Engineer: An arginine beside a phenylalanine on a helix marks this site on the Uma2 family endonuclease from Thermosulfurimonas.

The target is: MALSRTEILSPAVSRRRYTYRDLLEGRLPSGLYEIVGGEVVRMAPAGFVHGDWEGEVYYRLKQLLGHKGWLAVGEVGLVISKEPLTLRAADIVFLSRERCPERPRGYLEIPPDLVVEIERPGAGDIHAKLRDYFSFGVSRVLVINPEEKTLALYTSEGRVSFHSTEEEVEVLPGVRLSLKDLP

The starting nanobody is: EVQLQASGGGLVQAGGSLRLSCAASGSGFSVLNMAWYRQSPGKERELVAKSATNFAYYADSVKGRFTISNDAAKNTVDLQMNSLKPEDTAVYYCNALVSISTSRGEYFESVWGQGTQVTVSS

Backbone model:
């Protein structure tokens, strides 16, 4: 097992391109990262607000969707592309039993029905992730901004709708999420 | 500006095969996924198949008979239709979700082709 301190050595040392074979054989680096086109992109730990909102959103979605499929939280790995390797870390994913009849175990190679992203202060443009998720086959992406208390729902049909946290949002057909009363 | 051009329709006897093709053209865009829809007279448009990087979706009515495939380098999507039935008769539309980059930012857009007629005689 690689040490969690690998990222301390320097981003410049991590110019290696990682492959899908590396993923299968457990040769990926340790720590918080994504892989984009074979290159490691390091990620900082989340702040308290991000974790708080992520946990609350997960809890509410679990109540709505837990019986309809598989819900996971905490930088869930998605294998967007195998060659070149692109591995994204999604905050929350829901994968229906229709797409995946059995509980998955590792990084997902089948696209979730729903991905939720909780934005972080100073984060860049979310569109690179959105491109990857939709090219992967994700049906909907919910982007939540805790600072602005807003939600943006993106669909695979090219629609986007904007909401405040005071509104109910139909995140999947027949599934309405409310984030009312979050701090 | 992005345009989709669909082709390959026609008249075929039941049990036969057709291959539809669709190409996205233009500049300033990236194709994220492509799909085929169809619409019979008096009915709503329905998704037939959708192709993404590692995933393909098929409507139950065509599963096992139709195969969707794409060529990302050429921005094309094909639909191989085998064991055709009279109920497959419809206008078939290709669709693409595209990402458009401008100096003001990036947005996504759903683009539709003109449609191509498929008629399956009994």
């Amino acid at each position: 097992m690689a040490l969690s301190r690998t990222e301390i050595l320097s981003p410049a040392v991590s110019r290696r391109r990682y492959t899908y074979r590396d993923l299968l054989e457990g040769r990926l680096p340790s720590g918080l990262y994504e892989i984009v086109g074979g290159e490691v992109v390091r990620m900082a730990p989340a702040g308290f607000v991000h974790g708080d909102w992520e946990g609350e959103v997960y809890y509410r979605l679990k109540q709505l969707l837990g019986h309809k499929g598989w819900l996971a939280v905490g930088e869930v790995g998605l294998v967007i592309s195998k060659e070149p390797l692109t591995l994204r870390a999604a905050d929350i994913v829901f994968l229906s039993r229709e797409r995946c009849p059995e509980r998955p175990r590792g990084y997902l190679e089948i696209p979730p029905d729903l991905v939720v992203e909780i934005e972080r202060p100073g984060a860049g443009d979310i569109h690179a992730k959105l491109r990857d998720y939709f090219s992967f086959g994700v049906s909907r992406v919910l982007v939540i901004n805790p600072e602005e208390k807003t939600l943006a729902l993106y669909t695979s049909e090219g629609r986007v709708s904007f909401h405040s946290t005071e509104e109910e949002v139909e995140v999947l057909p027949g599934v309405r999420l409310s984030l009312k009363d979050l701090p | 500006e992005v345009q989709l051009q669909a082709s390959g329709g026609g008249l075929v006897q039941a049990g036969g095969s057709l291959r539809l093709s669709c190409a996205a053209s233009g500049s300033g865009f990236s194709v994220l996924n492509m799909a085929w829809y169809r619409q019979s007279p008096g009915k709503e448009r329905e998704l037939v198949a959708k192709s993404a990087t590692n995933f393909a979706y098929y409507a139950d009515s065509v599963k096992g008979r139709f195969t969707i495939s794409n060529d990302a380098a050429k921005n094309t999507v094909d639909l191989q239709m085998n064991s055709l039935k009279p109920e497959d008769t419809a206008v078939y539309y290709c669709n693409a979700l595209v990402s458009i980059s401008t100096s003001r930012g990036e947005y996504f857009e759903s683009v539709w082709g003109q449609g191509t007629q498929v008629t399956v005689s009994s």

Analyst: All structures and binding effects here are computed, not measured. Numbering runs sequentially along each chain, without an antibody scheme. Each trial swaps binder residues in the best design so far, the reference.

Engineer: What happens with Asn33 to Arg, Phe55 to Tyr and Ser99 to Ile?

Analyst: On the target, CDR1's Asn33 hydrogen-bonds to the Phe134 backbone, CDR2's Phe55 rests against Arg99, Ile110 and Pro111, and CDR3's Ser99 meets Arg131. The variant is predicted to bind far worse. It has no reliable placement, so the cause is unclear.

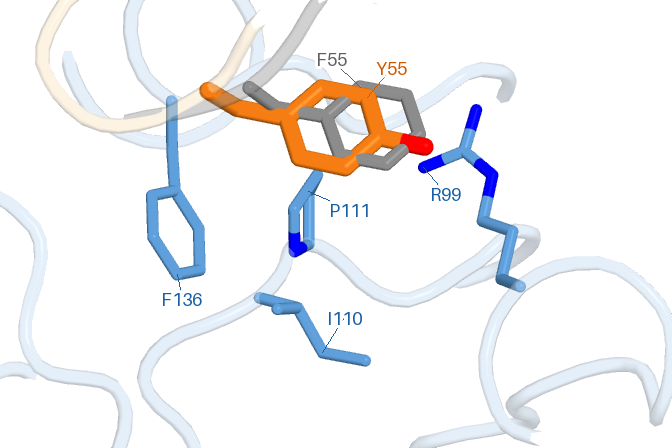
Phe55 to Tyr, with the old side chain gray, the new one orange, and target Arg99, Ile110, Pro111 and Phe136 blue. The close-ups each come from a single predicted structure, whose polar contacts are dashed; a bond that most other predictions lack is treated as absent in the text.

Engineer: And Asn54 to Ala, Ser99 to Asp and Ser110 to Ala?

Analyst: Asn54 hydrogen-bonds to the backbone of target Val79 and Ile80, while Ser99 meets target Arg131 and Ser110 grazes target Glu157. The modelled interface improves, making this the reference. Ala54 sits against target Phe136, and Ala110 stays peripheral. Asp99 hydrogen-bonds to target His127 and forms a salt bridge with Arg131. That charge pairing plausibly helps, though no swap is isolated.

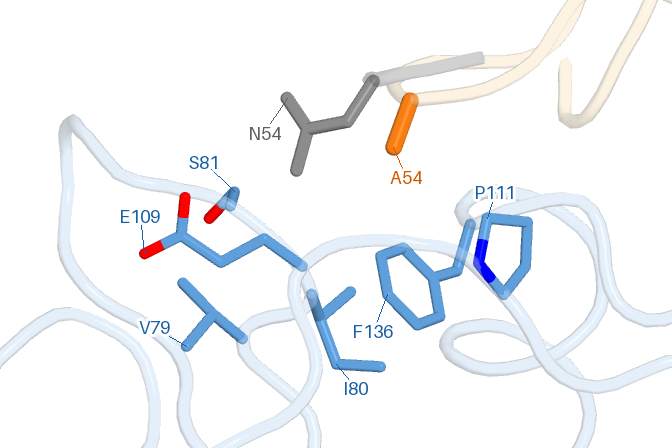
Asn54 to Ala near target Val79, Ile80, Pro111 and Phe136.

Engineer: What about Ser30 to Lys, Asp99 to Asn and Tyr107 to Pro?

Analyst: Asp99 engages target Arg131 and His127, which Ser30 and Tyr107 respectively only brush. The swaps are predicted to weaken binding greatly, and no dependable pose emerges. Losing the charge or constraining CDR3 with proline could be responsible.

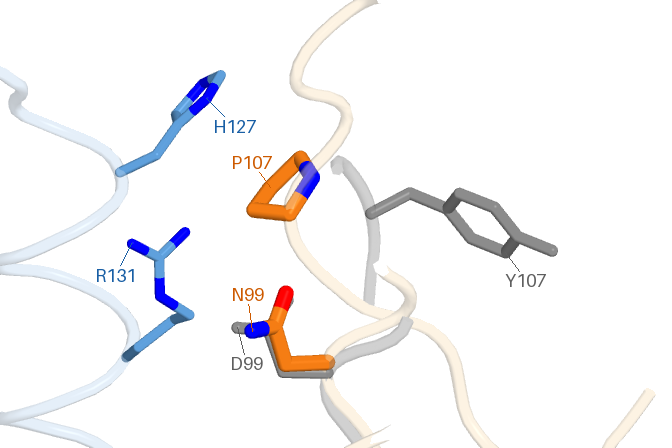
Asp99 to Asn and Tyr107 to Pro beside target His127 and Arg131.

Engineer: How do Leu32 to Ser and Phe55 to Gly fare?

Analyst: Leu32 lies against target Arg131, Phe134 and Ser135, and Phe55 against target Arg99 and Pro111. The pair is predicted to destabilize the complex severely. The new contacts are uncertain, but lost hydrophobic surface is a possible cause.

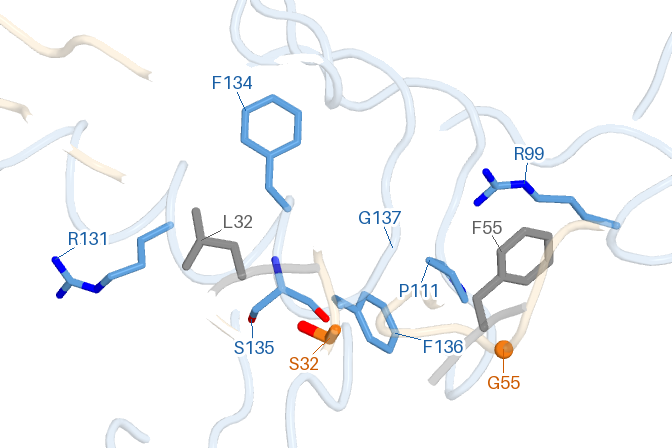
Leu32 to Ser and Phe55 to Gly, overlaid on the earlier pose, with target Arg99, Pro111, Arg131 and Phe134.

Engineer: Take Thr53 to His with Phe55 to Asp.

Analyst: Thr53 hydrogen-bonds to the backbone of target Ser135 through both main chain and side chain, and Phe55 covers target Arg99 and Pro111. The modelled interface deteriorates sharply. His53 keeps the main-chain bond and reaches target Ile80 and Ser81, while Asp55 retains only target Pro111. Losing the threonine hydroxyl may contribute.

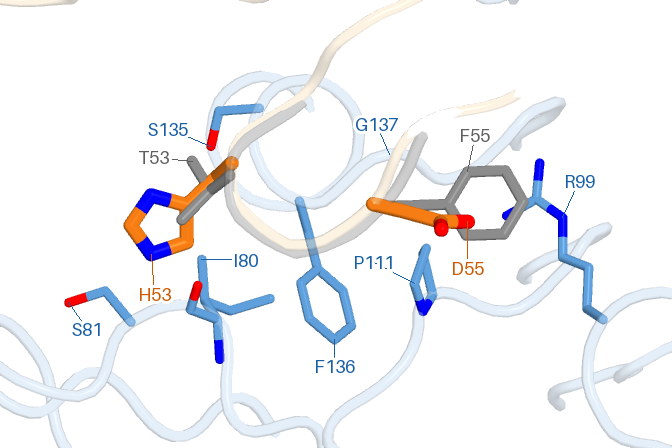
Thr53 to His and Phe55 to Asp among target Ile80, Ser81, Arg99, Pro111 and Ser135.

Engineer: What follows from Asn33 to Tyr, Asp99 to Tyr and Glu106 to Thr?

Analyst: Asn33 bonds to target Phe134, Asp99 pairs with target Arg131, and Glu106 touches target His127 near the like-charged Asp125. This design is predicted to bind much worse and cannot be placed with confidence. Removing both acids may cost more than relieving the repulsion gains.

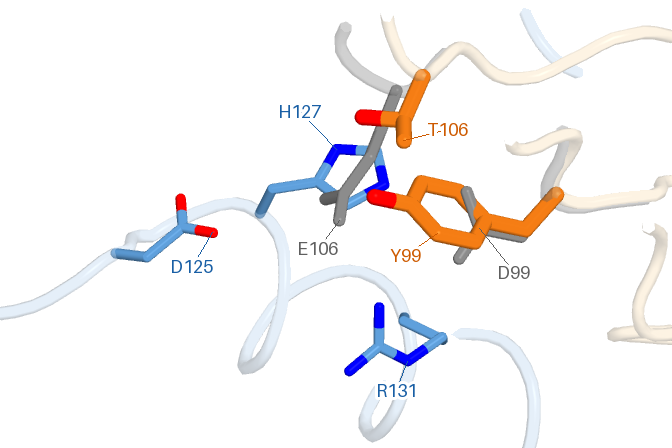
Asp99 to Tyr and Glu106 to Thr, overlaid on the earlier pose, with target Asp125, His127 and Arg131.

Engineer: And Thr53 to Val, Leu97 to Phe and Phe108 to Ile?

Analyst: Thr53 bonds to target Ser135. In CDR3, Leu97 contacts target Phe134 and Ser156, and Phe108 lies along target His127, Leu130 and Arg131. The combination is predicted to weaken binding greatly. Val53 lacks the hydroxyl bond, Phe97 adds target Thr155, and Ile108 loses target Arg131. Binder Lys50 also loses its salt bridge to target Glu157. Any of these could matter.

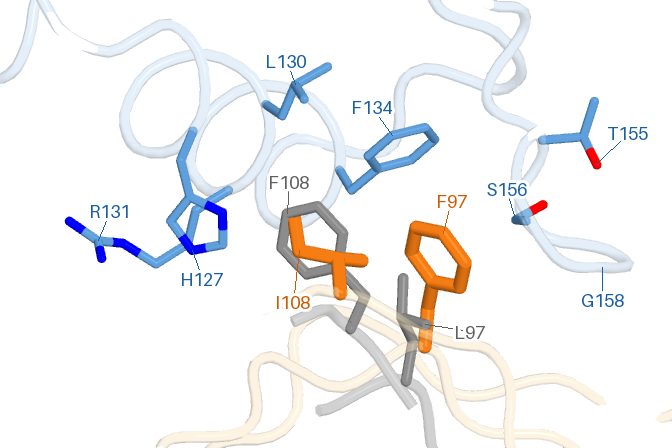
Leu97 to Phe and Phe108 to Ile with target His127, Leu130, Arg131, Phe134 and Ser156.

Engineer: What do Ser30 to Trp and Asp99 to His do?

Analyst: Ser30 skims target Arg131, the salt-bridge partner of Asp99. The swaps are predicted to destabilize the complex heavily, leaving no trustworthy pose. That fits a need for the acid, although tryptophan's bulk could also interfere.

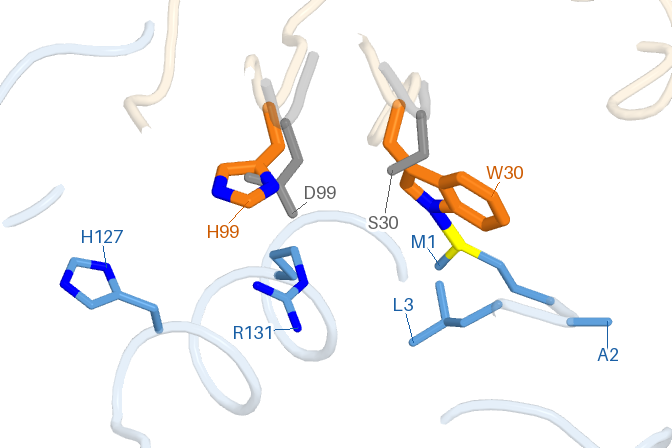
Ser30 to Trp and Asp99 to His with target Met1, Ala2, Leu3, His127 and Arg131.

Engineer: What about Leu97 to Thr alone?

Analyst: Leu97 nestles against target Phe134 and Ser156. The variant is predicted to bind far worse. Thr97 hydrogen-bonds to the target's Ser156 backbone but leaves Phe134. Apparently a new polar bond cannot replace leucine's nonpolar contact with that ring.

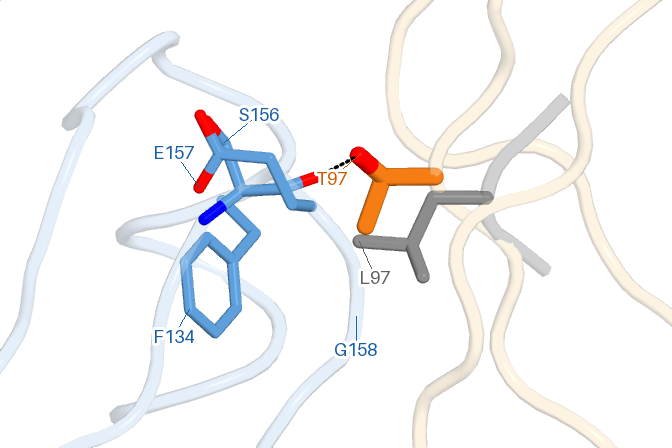
Leu97 to Thr beside target Phe134 and Ser156.

Engineer: And Ser30 to Thr, Leu32 to Ser and Asp99 to Phe?

Analyst: All three border target Arg131, Ser30 only faintly. Leu32 also covers target Phe134 and Ser135, and Asp99 bonds to target His127. The modelled interface deteriorates. Thr30 makes no lasting contact, and Ser32 bonds to the target backbone at Arg131 and Ser135. Phe99 takes up target His127, Leu130 and Arg131 as binder Phe108 leaves them, suggesting that the rings compete for one patch.

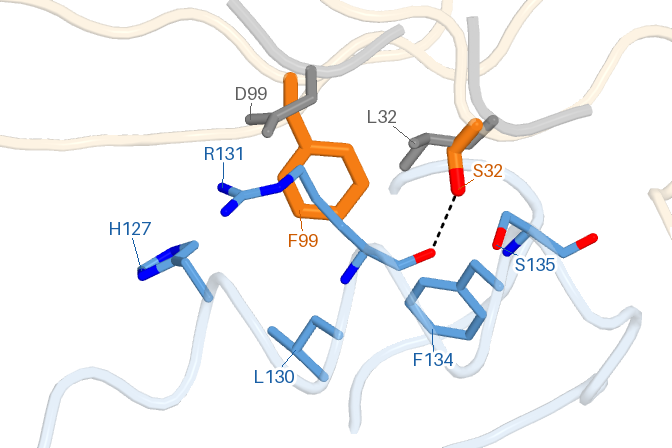
Asp99 to Phe and Leu32 to Ser against target His127, Leu130, Arg131, Phe134 and Ser135.

Engineer: How about Phe55 to Gly with Ala56 to Pro?

Analyst: Phe55 touches target Arg99 and Pro111, while Ala56 has no persistent partner. The pair is predicted to strengthen binding and joins the reference. Neither new residue holds the target, but Thr53 gains a bond to the target's Ile80 backbone and Ala54 reaches target Pro111, even as Lys50 loses its target bonds. Glycine and proline may reshape the CDR2 turn. This also casts suspicion on Ser32 in the earlier trial with Gly55.

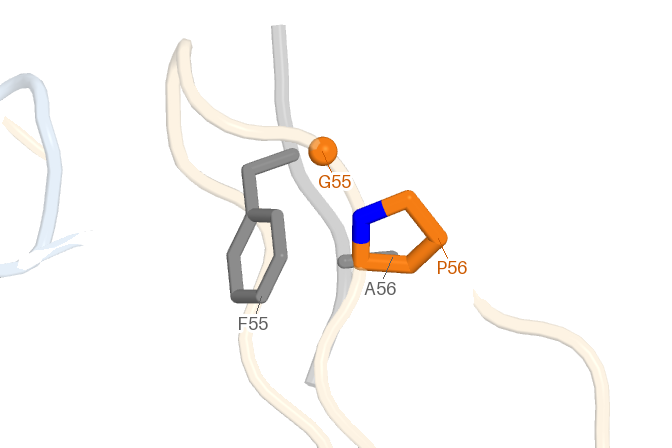
Phe55 to Gly and Ala56 to Pro, with the old binder overlaid on the new pose and no target residue near enough to draw.

Engineer: What comes of Thr53 to Tyr, Phe108 to Met and Glu109 to Ser?

Analyst: Thr53 bonds to target Ile80 and Ser135. Phe108 now spans target His127, Leu130, Arg131, Phe134 and Tyr154, and Glu109 grazes target Gly158. The design is predicted to bind much worse. Tyr53 reaches the target's Lys82 backbone, Met108 misses target Arg131 and Tyr154, and Ser109 sits free. Poorer fit at 53 or 108 seems likely.

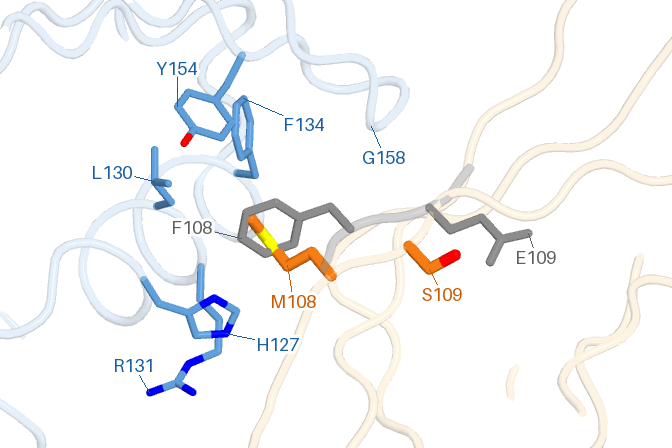
Phe108 to Met and Glu109 to Ser with target His127, Leu130, Arg131, Phe134, Tyr154 and Gly158.

Engineer: And Glu109 to Met with Ala110 to Arg?

Analyst: Glu109 brushes target Gly158, and Ala110 rests on target Glu157. Predicted binding is essentially unchanged, so the reference stays. Met109 remains marginal, while Arg110 keeps the Glu157 contact and bonds to the target's Ser156 backbone. This edge may be too exposed for that bond to add much.

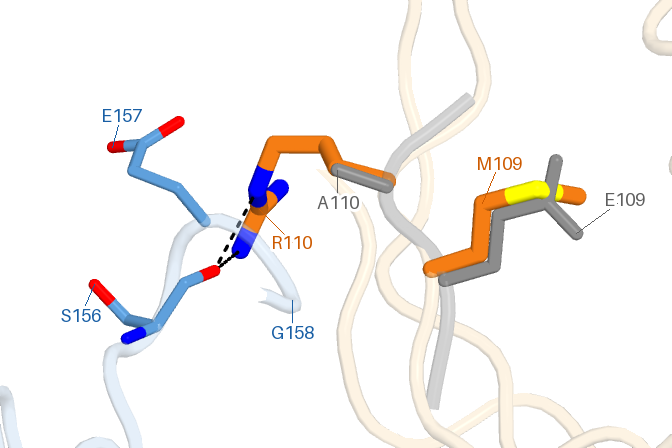
Glu109 to Met and Ala110 to Arg near target Ser156, Glu157 and Gly158.

Engineer: What does Thr53 to Gly do alone?

Analyst: Thr53's side chain bonds to the target backbone at Ile80 and Ser135. Removing it is predicted to weaken binding. Gly53 keeps only the main-chain bond to target Ser135. Ala54 gains one to target Phe136, which apparently does not make up for the threonine.

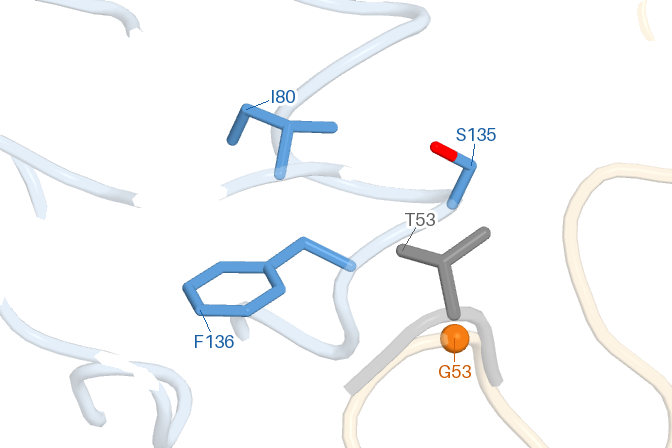
Thr53 to Gly beside target Ile80, Ser135 and Phe136.

Engineer: And Thr53 to Val with Phe108 to Ile, keeping Leu97?

Analyst: Thr53 links target Ile80 and Ser135, and Phe108 bridges the target's helix and Tyr154. The modelled interface deteriorates greatly. Val53 touches target Ser81 and Ser135 without side-chain hydrogen bonds, and Ile108 loses target Phe134 and Tyr154. Either the missing hydroxyl or the missing ring could explain it.

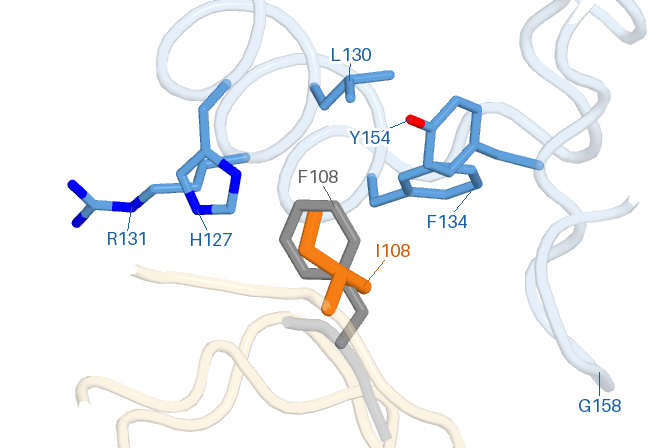
Phe108 to Ile among target His127, Leu130, Arg131, Phe134 and Tyr154.

Engineer: What about Leu32 to Tyr and Leu97 to Ile?

Analyst: Both leucines flank target Phe134, with Leu32 also on target Arg131 and Leu97 on target Ser156. The swaps are predicted to destabilize the complex severely. With no credible pose, a shape mismatch around Phe134 is only a guess.

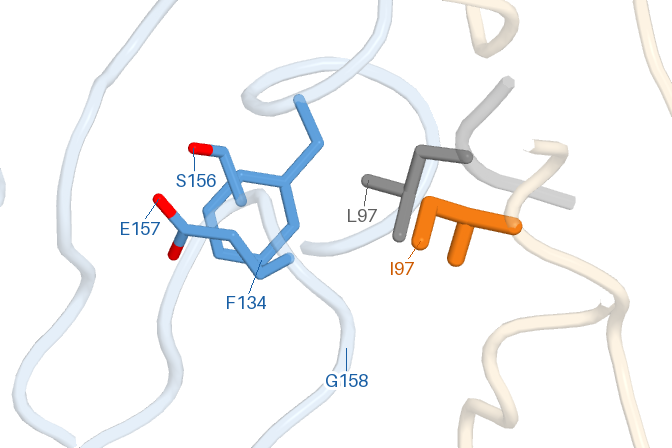
Leu97 to Ile near target Phe134 and Ser156.

Engineer: How do Ala54 to Gly and Phe108 to Trp fare?

Analyst: Ala54 contacts target Pro111 and Phe136, while Phe108 covers the target's helix and Tyr154. The variant is predicted to bind far worse. Gly54 trades its packing for a main-chain bond to target Phe136, and Trp108 loses target Arg131 and Phe134. The methyl may be missed, or the larger ring may fit poorly.

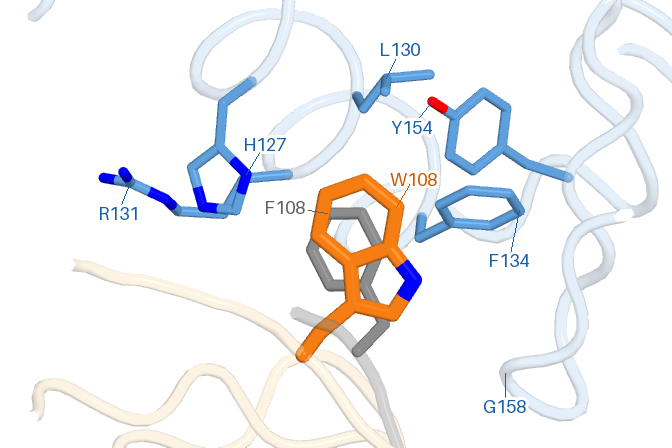
Phe108 to Trp with target His127, Leu130, Arg131, Phe134 and Tyr154.

Engineer: And Ala52 to Arg?

Analyst: Ala52, in CDR2, scarcely reaches target Ser135, Phe136 and Gly137. The swap is predicted to stabilize the complex and is carried forward. Arg52 lies against target Pro111 and Gly137, while Leu32 and Thr53 gain hydrogen bonds to target Ser135 and Phe136, respectively. No new salt bridge appears, so reach probably matters more than charge.

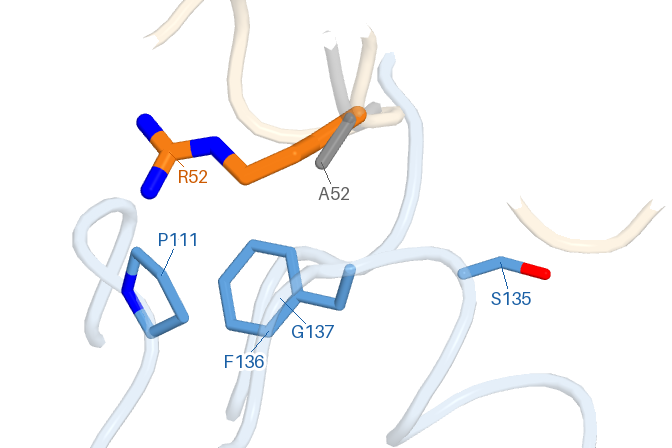
Ala52 to Arg beside target Pro111, Ser135, Phe136 and Gly137.

Engineer: Which design is best overall?

Analyst: This last reference, which is predicted to bind far better than the start. It carries Ala52 to Arg, Asn54 to Ala, Phe55 to Gly, Ala56 to Pro, Ser99 to Asp and Ser110 to Ala.

Its sequence is: EVQLQASGGGLVQAGGSLRLSCAASGSGFSVLNMAWYRQSPGKERELVAKSRTAGPYYADSVKGRFTISNDAAKNTVDLQMNSLKPEDTAVYYCNALVDISTSRGEYFEAVWGQGTQVTVSS

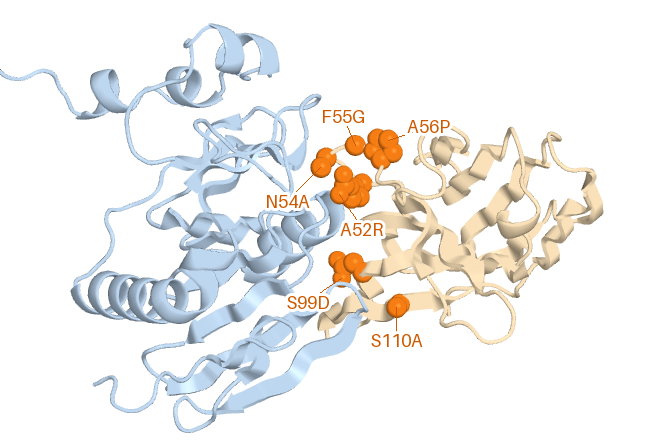
The final complex, with the target pale blue, the binder pale orange and side chains that differ from the start as orange spheres.

Engineer: So what does this target want from a binder?

Analyst: The predictions favor nonpolar cover for target Phe134, hydrogen bonds to the backbone around Ser135, and acids facing His127 and Arg131. Single swaps give the clearest support to binder Leu97 for hydrophobic contact, Thr53 for its small hydroxyl-bearing side chain, and Arg52 for reach. Combined swaps suggest Asp99 for charge, Phe108 for a ring of fitting size, and a compact Ala54, Gly55, Pro56 turn. Leu32, Asn33 and Glu106 also make contacts, though none is varied alone, while binder positions 109 and 110 appear tolerant.

The changes to avoid, on these predictions, are removing the acid at 99, resizing the side chain at 108, and giving up packing for an extra hydrogen bond.